# Side-chain replacements in a minibinder against a short-chain dehydrogenase

The target was a short-chain dehydrogenase from Pseudomonadota.

Target sequence: MGQALAHRYARAGDKVACVDLDAARANLTRAALPGEGHLALSANVGSDDAMEQVHERIASEWGGVDVLVNNAGIATGGAMVDTTMAEWRNVLEINLLGVVRGCRLFLPGMIAAGRGQVINTASFAGLAGAPSIMSYGVAKAAVVALSEQLRAEVADKGVTVSVLCPAFFRTNLLESWQGDPKLKSFADRMMASSPDTLEGVADRVFAAVERGEFLVLPTRHEPMRWRLKRWFPNLYFKQLLKLVRARGAGH

Starting binder sequence: MTEEEFIALLRELAEENGLTEEQYEEEKRAAVAVYRRQLAENGEEPSADAVFQVLFFGPDGHPF

Folding the sequences together gives this model.
């Protein structure tokens, strides 16, 4: 997702700062971008100091940003009873507090400028209420809540906020997987069967955030699933249980 | 179930959940499209559960 969005912003003529835990990946992303003036930075979004240094570097080079994309995250799966406190802390540190750090550091400059755009990558897992993705789903639900509250705080300050809630589709997301290997295999099959391509999802995201849409559901089935869940919550839950039971029976 | 019986079920659900006429019509259109596709593919009238599983989780059953 992040690389595909970076490419669309660069193609539109923007300078992009590519931030990745792995410096080699950041440099590969930058090298693939059309245009000039792009940056490659290495940082752990789970580190206060690393993110402060990213902000300082960008302030020095560019004076600030027009668009902040908080896309970094790790994937995991597990039921409540199988999820360690170490996993909980790590997932929340990266997937939630990484977004908090980005917003805390970059939002003041946007407010002072009277213009800006914040784009937070959550997941449909944060809306689905599905079992066996406990820490990941909770962290992504918290990003949705954060984004909604942030939108209300900055609405009259010239800053827009978008939260992206894609379903699983073919990406490198599962390379960071830290949970049950059986659940990883299930997630791999879901990604493989998805009708959504990375390029198609990136196109829909880019179009939606340009329109200033808040809740972005860029995968094919998720807009309808979300409407139906909101309107028919009891039916949704009954159907979710039937799906889970059918898979647990192995028949 | 017949398409008419399925639509009657959708109307009952929409009333129970307080949908506006516009919301109901949009959701009915989507649900009936899935119903008709399943009928065409399988050669028999689908159950409401079969339609709802596709509506909520897609044809491959994605819970999240």
């Amino acid at each position: 997702m992040g690389q595909a969005l970076a490419h669309r912003y660069a193609r539109a003529g923007d300078k992009v700062a590519c931030v990745d835990l792995d410096a080699a990946r950041a440099n590969l992303t930058r090298a693939a971008l059309p245009g000039e003036g792009h940056l490659a930075l290495s940082a752990n979004v789970g580190s206060d100091d690393a993110m402060e240094q990213v902000h300082e570097r960008i302030a020095s080079e560019w004076g600030g940003v027009d668009v902040l994309v908080n896309n970094a995250g790790i994937a995991t799966g597990g039921a409540m009873v199988d999820t360690t406190m170490a996993e909980w802390r790590n997932v929340l540190e990266i997937n939630l507090l990484g977004v908090v750090r980005g917003c805390r550091l970059f939002l003041p400059g946007m407010i002072a400028a009277g213009r800006g755009q914040v784009i937070n990558t959550a997941s449909f897992a944060g809306l689905a209420g599905a079992p066996s993705i406990m820490s990941y789903g909770v962290a992504k639900a918290a990003v949705v809540a954060l984004s909604e509250q942030l939108r209300a705080e900055v609405a009259d300050k010239g800053v827009t906020v978008s939260v992206l809630c894609p379903a699983f589709f073919r990406t490198n997301l599962l390379e960071s997987w830290q949970g049950d290997p059986k659940l990883k295999s299930f997630a791999d099959r879901m990604m493989a069967s998805s009708p959504d391509t990375l390029e198609g999802v990136a196109d829909r995201v880019f179009a939606a955030v340009e329109r200033g849409e808040f809740l972005v559901l860029p995968t094919r089935h998720e807009p309808m699933r979300w409407r139906l869940k909101r309107w028919f919550p009891n039916l949704y839950f009954k159907q979710l249980l039937k799906l889970v039971r059918a898979r647990g029976a192995g028949h | 179930m017949t398409e008419e019986e399925f639509i009657a079920l959708l109307r009952e659900l929409a009333e129970e959940n307080g949908l506006t006429e516009e919301q109901y019509e949009e959701e009915k259109r989507a649900a009936v499209a899935v119903y008709r596709r399943q009928l065409a593919e399988n050669g028999e009238e689908p159950s409401a559960d079969a339609v709802f599983q596709v509506l909520f989780f897609g044809p491959d059953g994605h819970p999240f």

All structures and outcomes here came from computational prediction, not laboratory measurement.

## 1. Pro63→Gln

Relative to the starting design, Pro63→Gln was predicted to disfavor complex formation. This proline, in the binder's C-terminal loop, had packed against target Phe186, Met190 and Leu243, while its backbone hydrogen-bonded to target Arg225. The candidate had no reliable pose, but a flexible, polar glutamine probably suited that nonpolar patch poorly.

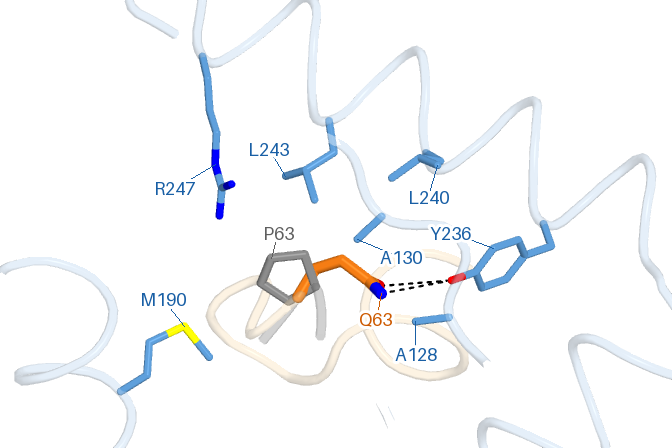
Binder Pro63→Gln near target Met190 and Leu243, with the old side chain gray, the new one orange and target residues blue. Throughout, dashed lines are the polar contacts of just the one model drawn; the text counts only contacts that most of the models share.

## 2. Glu27→Asp

When Glu27→Asp was modeled, the complex was greatly destabilized. In binder helix 2, the glutamate had lain against target Leu228 and Trp231 and formed a salt bridge with Arg227. No dependable pose emerged. Aspartate holds its charge closer to the backbone, perhaps uncomfortably near those hydrophobic neighbors.

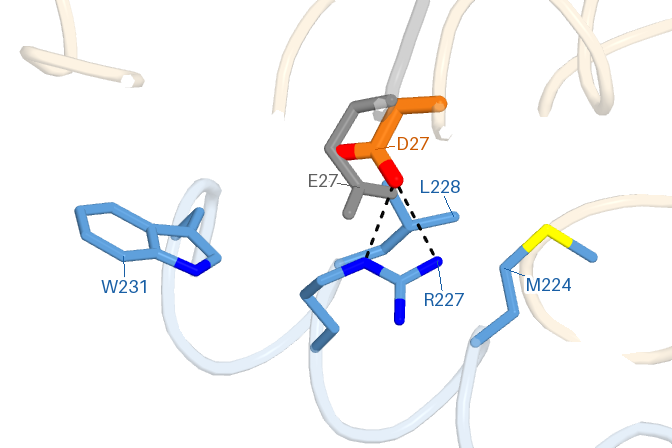
Binder Glu27→Asp with target Arg227, Leu228 and Trp231.

## 3. Gly61→Glu

Grafting Gly61→Glu onto the running best sharply loosened its predicted grip. The backbone of this loop glycine had hydrogen-bonded to target Arg247. Glutamate might pair with an arginine, but the candidate could not be placed with confidence. The loop may have needed backbone angles that glycine adopts most easily.

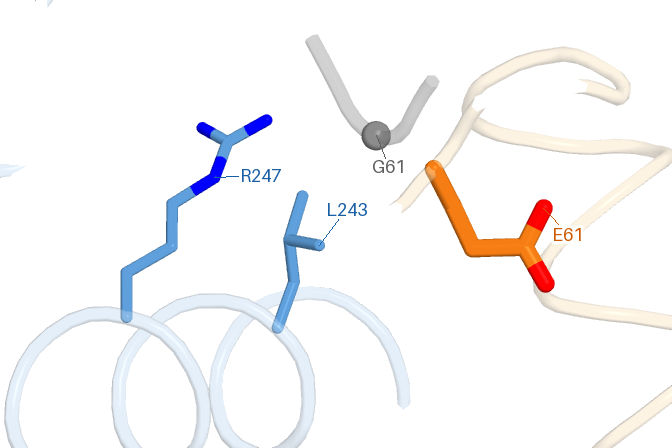
Binder Gly61→Glu with target Leu243 and Arg247.

## 4. Gly61→Tyr

Relative to the running best, Gly61→Tyr seemed to disfavor binding in the model. The pose was again uncertain, leaving the backbone bond to target Arg247 unconfirmed. Since acidic and aromatic replacements both fared worse, glycine's small size or flexibility was probably what mattered.

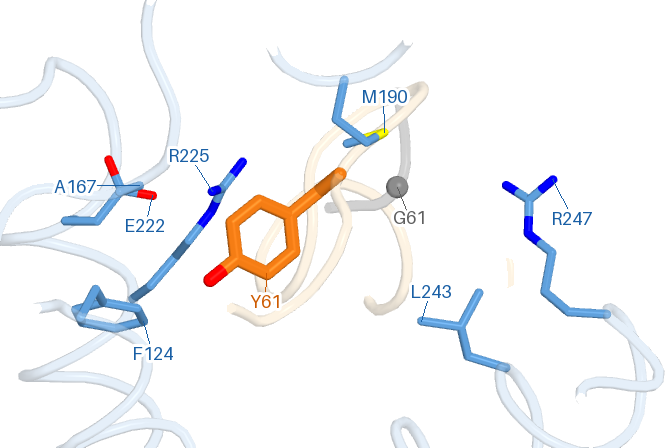
Binder Gly61→Tyr with target Met190, Arg225 and Arg247.

## 5. Phe64→Tyr

When Phe64→Tyr was modeled, the complex was essentially unaffected, and the running best stayed. The binder's last residue still touched target Ala125, Ala130, Ile133 and Phe168, though no longer Phe186 or Met190. Keeping the aromatic ring apparently preserved enough packing.

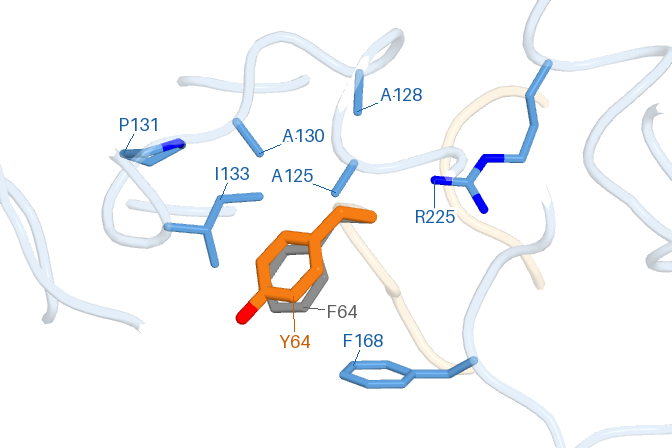
Binder Phe64→Tyr with target Ala125, Ala130, Ile133 and Phe168.

## 6. Phe56→Trp and Phe57→Leu

Adding Phe56→Trp and Phe57→Leu together greatly weakened the predicted grip. Both helix 3 phenylalanines had rested on target Tyr236 and Gln239, the first also reaching Leu228 and Leu235, the second Leu240 and Leu243. No trustworthy pose remained. Enlarging one side chain and shrinking the other may have spoiled the fit, but neither could be blamed individually.

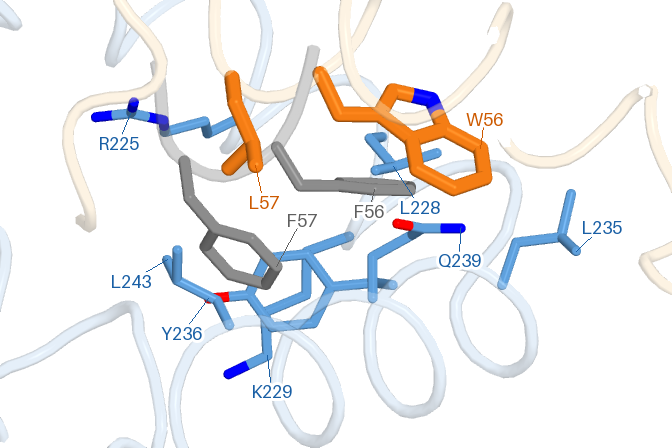
Binder Phe56→Trp and Phe57→Leu with target Leu228, Tyr236, Gln239 and Leu243.

## 7. Leu19→Ala

Compared with the running best, Leu19→Ala was predicted to disfavor complex formation. From the loop between binder helices 1 and 2, leucine had packed against target Trp231 and Phe232. The candidate's placement was uncertain; alanine was probably too short to cover those rings.

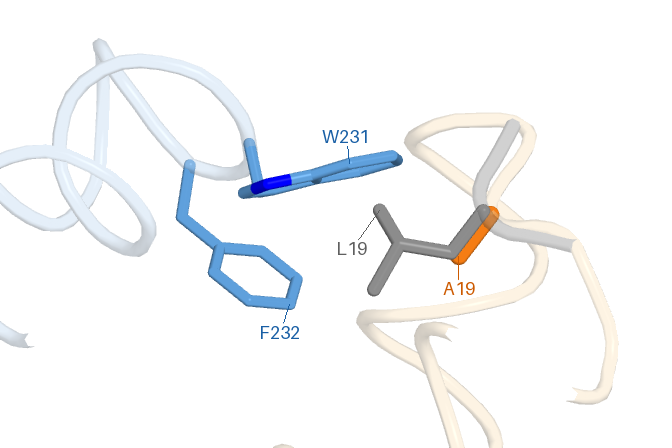
Binder Leu19→Ala with target Trp231 and Phe232.

## 8. Leu13→Tyr

When Leu13→Tyr was modeled, the complex was stabilized, and this candidate became the running best. In binder helix 1, leucine had touched target Phe232. Tyrosine kept that contact and also reached Leu235, so the larger ring plausibly helped by covering more hydrophobic surface.

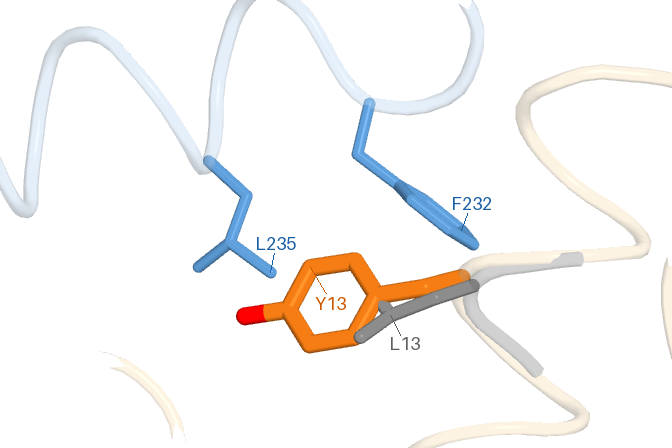
Binder Leu13→Tyr with target Phe232 and Leu235.

## 9. Phe56→Asn

Grafting Phe56→Asn onto the new running best loosened its predicted grip. Asparagine kept the backbone hydrogen bond to target Arg225 but gave up the packing on Leu228, Leu235, Tyr236 and Gln239. Binder Phe64 also lost touch with target Ala125. The backbone bond apparently could not compensate for the missing ring.

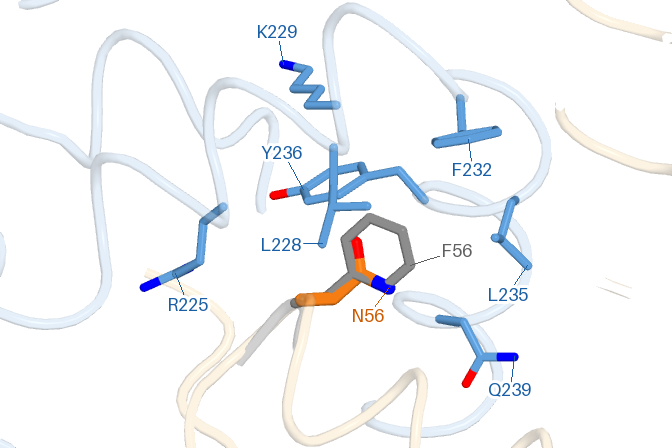
Binder Phe56→Asn with target Arg225, Leu228, Leu235 and Tyr236.

## 10. Gln53→Asn

Relative to the running best, Gln53→Asn seemed to disfavor the modeled complex strongly. From binder helix 3, glutamine had hydrogen-bonded to both the side chain and backbone of target Gln239. Asparagine only grazed Gln239 and Leu243, and binder Asp49 traded its hydrogen bond to Gln239 for one involving backbone. The amide, one carbon shorter, probably fell out of reach.

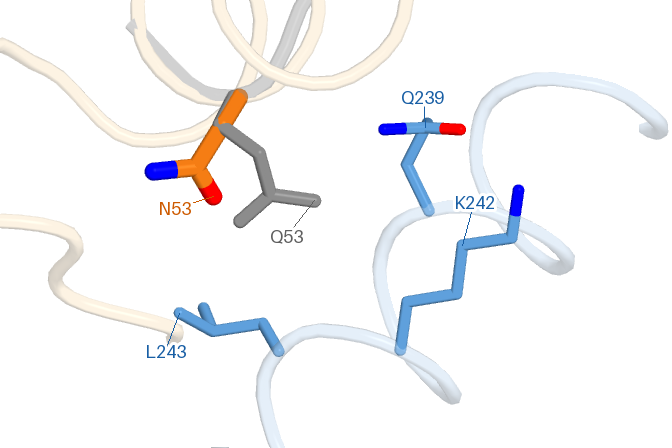
Binder Gln53→Asn with target Gln239, Lys242 and Leu243.

## 11. Ala14→Glu and Phe64→Ile

When Ala14→Glu and Phe64→Ile were modeled together, the complex was severely destabilized. Ala14, in binder helix 1, had brushed target Phe232, while Phe64 had nestled among target Ala125, Ala130, Ile133, Phe168 and Phe186. No reliable pose was found. A charge beside Phe232, loss of the terminal ring, or both could have been responsible.

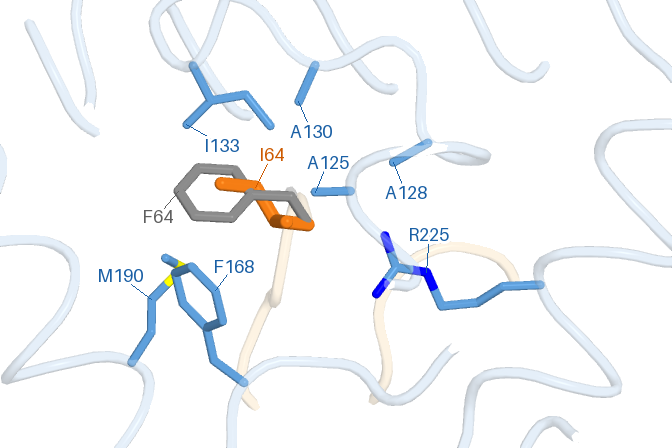
Binder Phe64→Ile with target Ala125, Ala130, Ile133 and Phe168.

## 12. Glu15→Asp and His62→Asn

Adding Glu15→Asp and His62→Asn improved the predicted grip, and both were carried forward. Position 15, in binder helix 1, made no lasting target contact either way. In the loop, Asn62 kept histidine's packing on target Met190 and backbone bond to Arg225, but lost its hydrogen bond to Ser193. Binder Asp60 also lost its backbone bond to target Arg247, and binder Phe64 its contact with target Ala125. These contacts did not explain the gain.

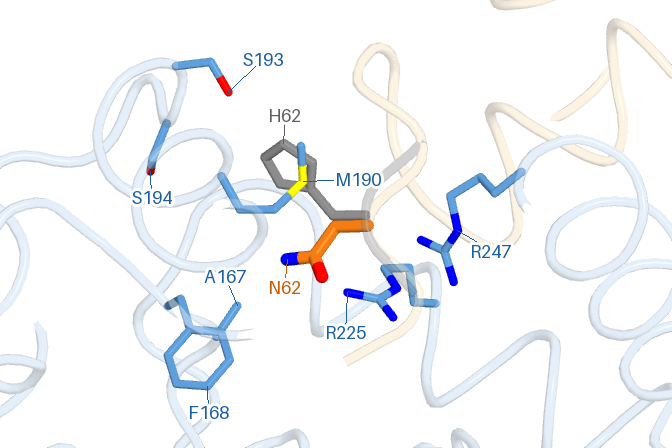
Binder His62→Asn with target Met190, Ser193 and Arg225.

## 13. Glu27→Ala

Relative to the running best, Glu27→Ala was predicted to favor complex formation strongly, and it was kept. Alanine gave up the salt bridge to target Arg227, a hydrogen bond to Trp231 and packing on Leu228, yet still touched Trp231 and Phe232. Binder Glu26 and Ala30 gained contacts with target Trp231 and Met224, respectively. Binder Asp60 regained its bond to target Arg247, while binder Leu55 left target Met224.

Taken with the aspartate result, this suggested that a carboxylate was costly on this hydrophobic surface, and that a small nonpolar residue let helix 2 settle better.

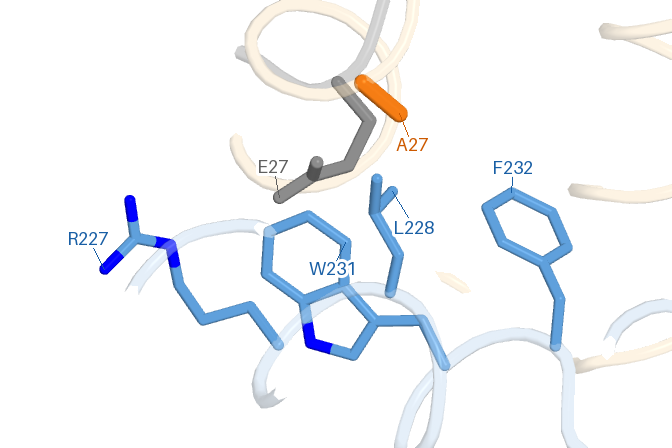
Binder Glu27→Ala with target Arg227, Trp231 and Phe232.

## 14. Asn62→His

When the reversal Asn62→His was modeled, the complex was about as stable as before, so asparagine stayed. Histidine restored the hydrogen bond to target Ser193, and binder Phe64 regained target Ala125 and Met190. These additions apparently mattered little, which also cautioned against crediting Asn62 alone for the earlier paired gain.

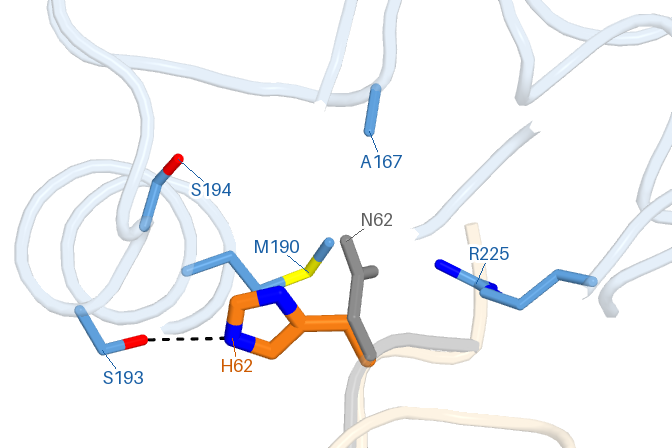
Binder Asn62→His with target Met190, Ser193 and Arg225.

## 15. Phe52→Tyr

Grafting Phe52→Tyr onto the running best left its predicted grip about the same, and it was not kept. Either ring packed from binder helix 3 against target Leu235 and Gln239, so the hydroxyl seemed to add little.

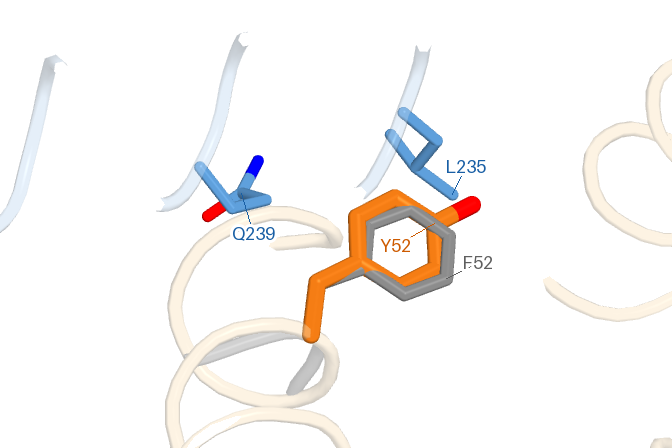
Binder Phe52→Tyr with target Leu235 and Gln239.

## The final design and what the target wanted

The best design was candidate 13, carrying Leu13→Tyr, Glu15→Asp, Glu27→Ala and His62→Asn. It was predicted to bind far better than the start, with a confidently modeled interface.

Final binder sequence: MTEEEFIALLREYADENGLTEEQYEEAKRAAVAVYRRQLAENGEEPSADAVFQVLFFGPDGNPF

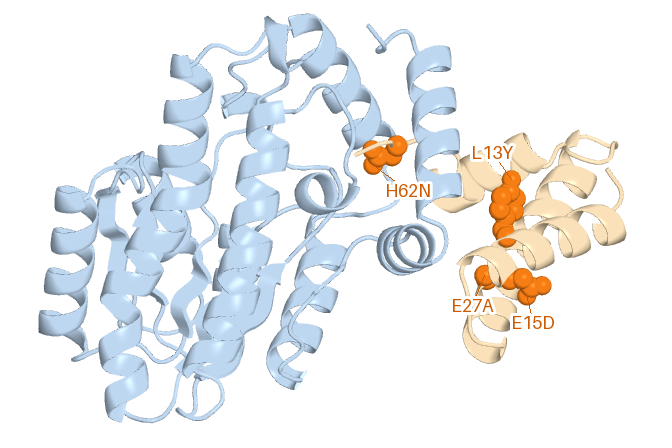
The final complex, with the target pale blue, the binder pale orange and side chains differing from the start as orange spheres.

The predictions favored hydrophobic cover around target Trp231, Phe232 and Leu235, supplied by binder Tyr13, Leu19 and a small, uncharged Ala27. In binder helix 3, they favored keeping Phe56 and Phe57 against the target helix bearing Tyr236, with Gln53 long enough to hydrogen-bond to target Gln239. In the binder's final loop, they favored Gly61, Pro63 and an aromatic residue at 64, beside target Ile133 and Phe168. Binder positions 52 and 64 tolerated Phe or Tyr, and 62 tolerated His or Asn.

Features to avoid, by these predictions, were an acidic residue at binder position 27, larger residues at 61, shortened side chains at 19 or 53, and polar amides at 56 or 63.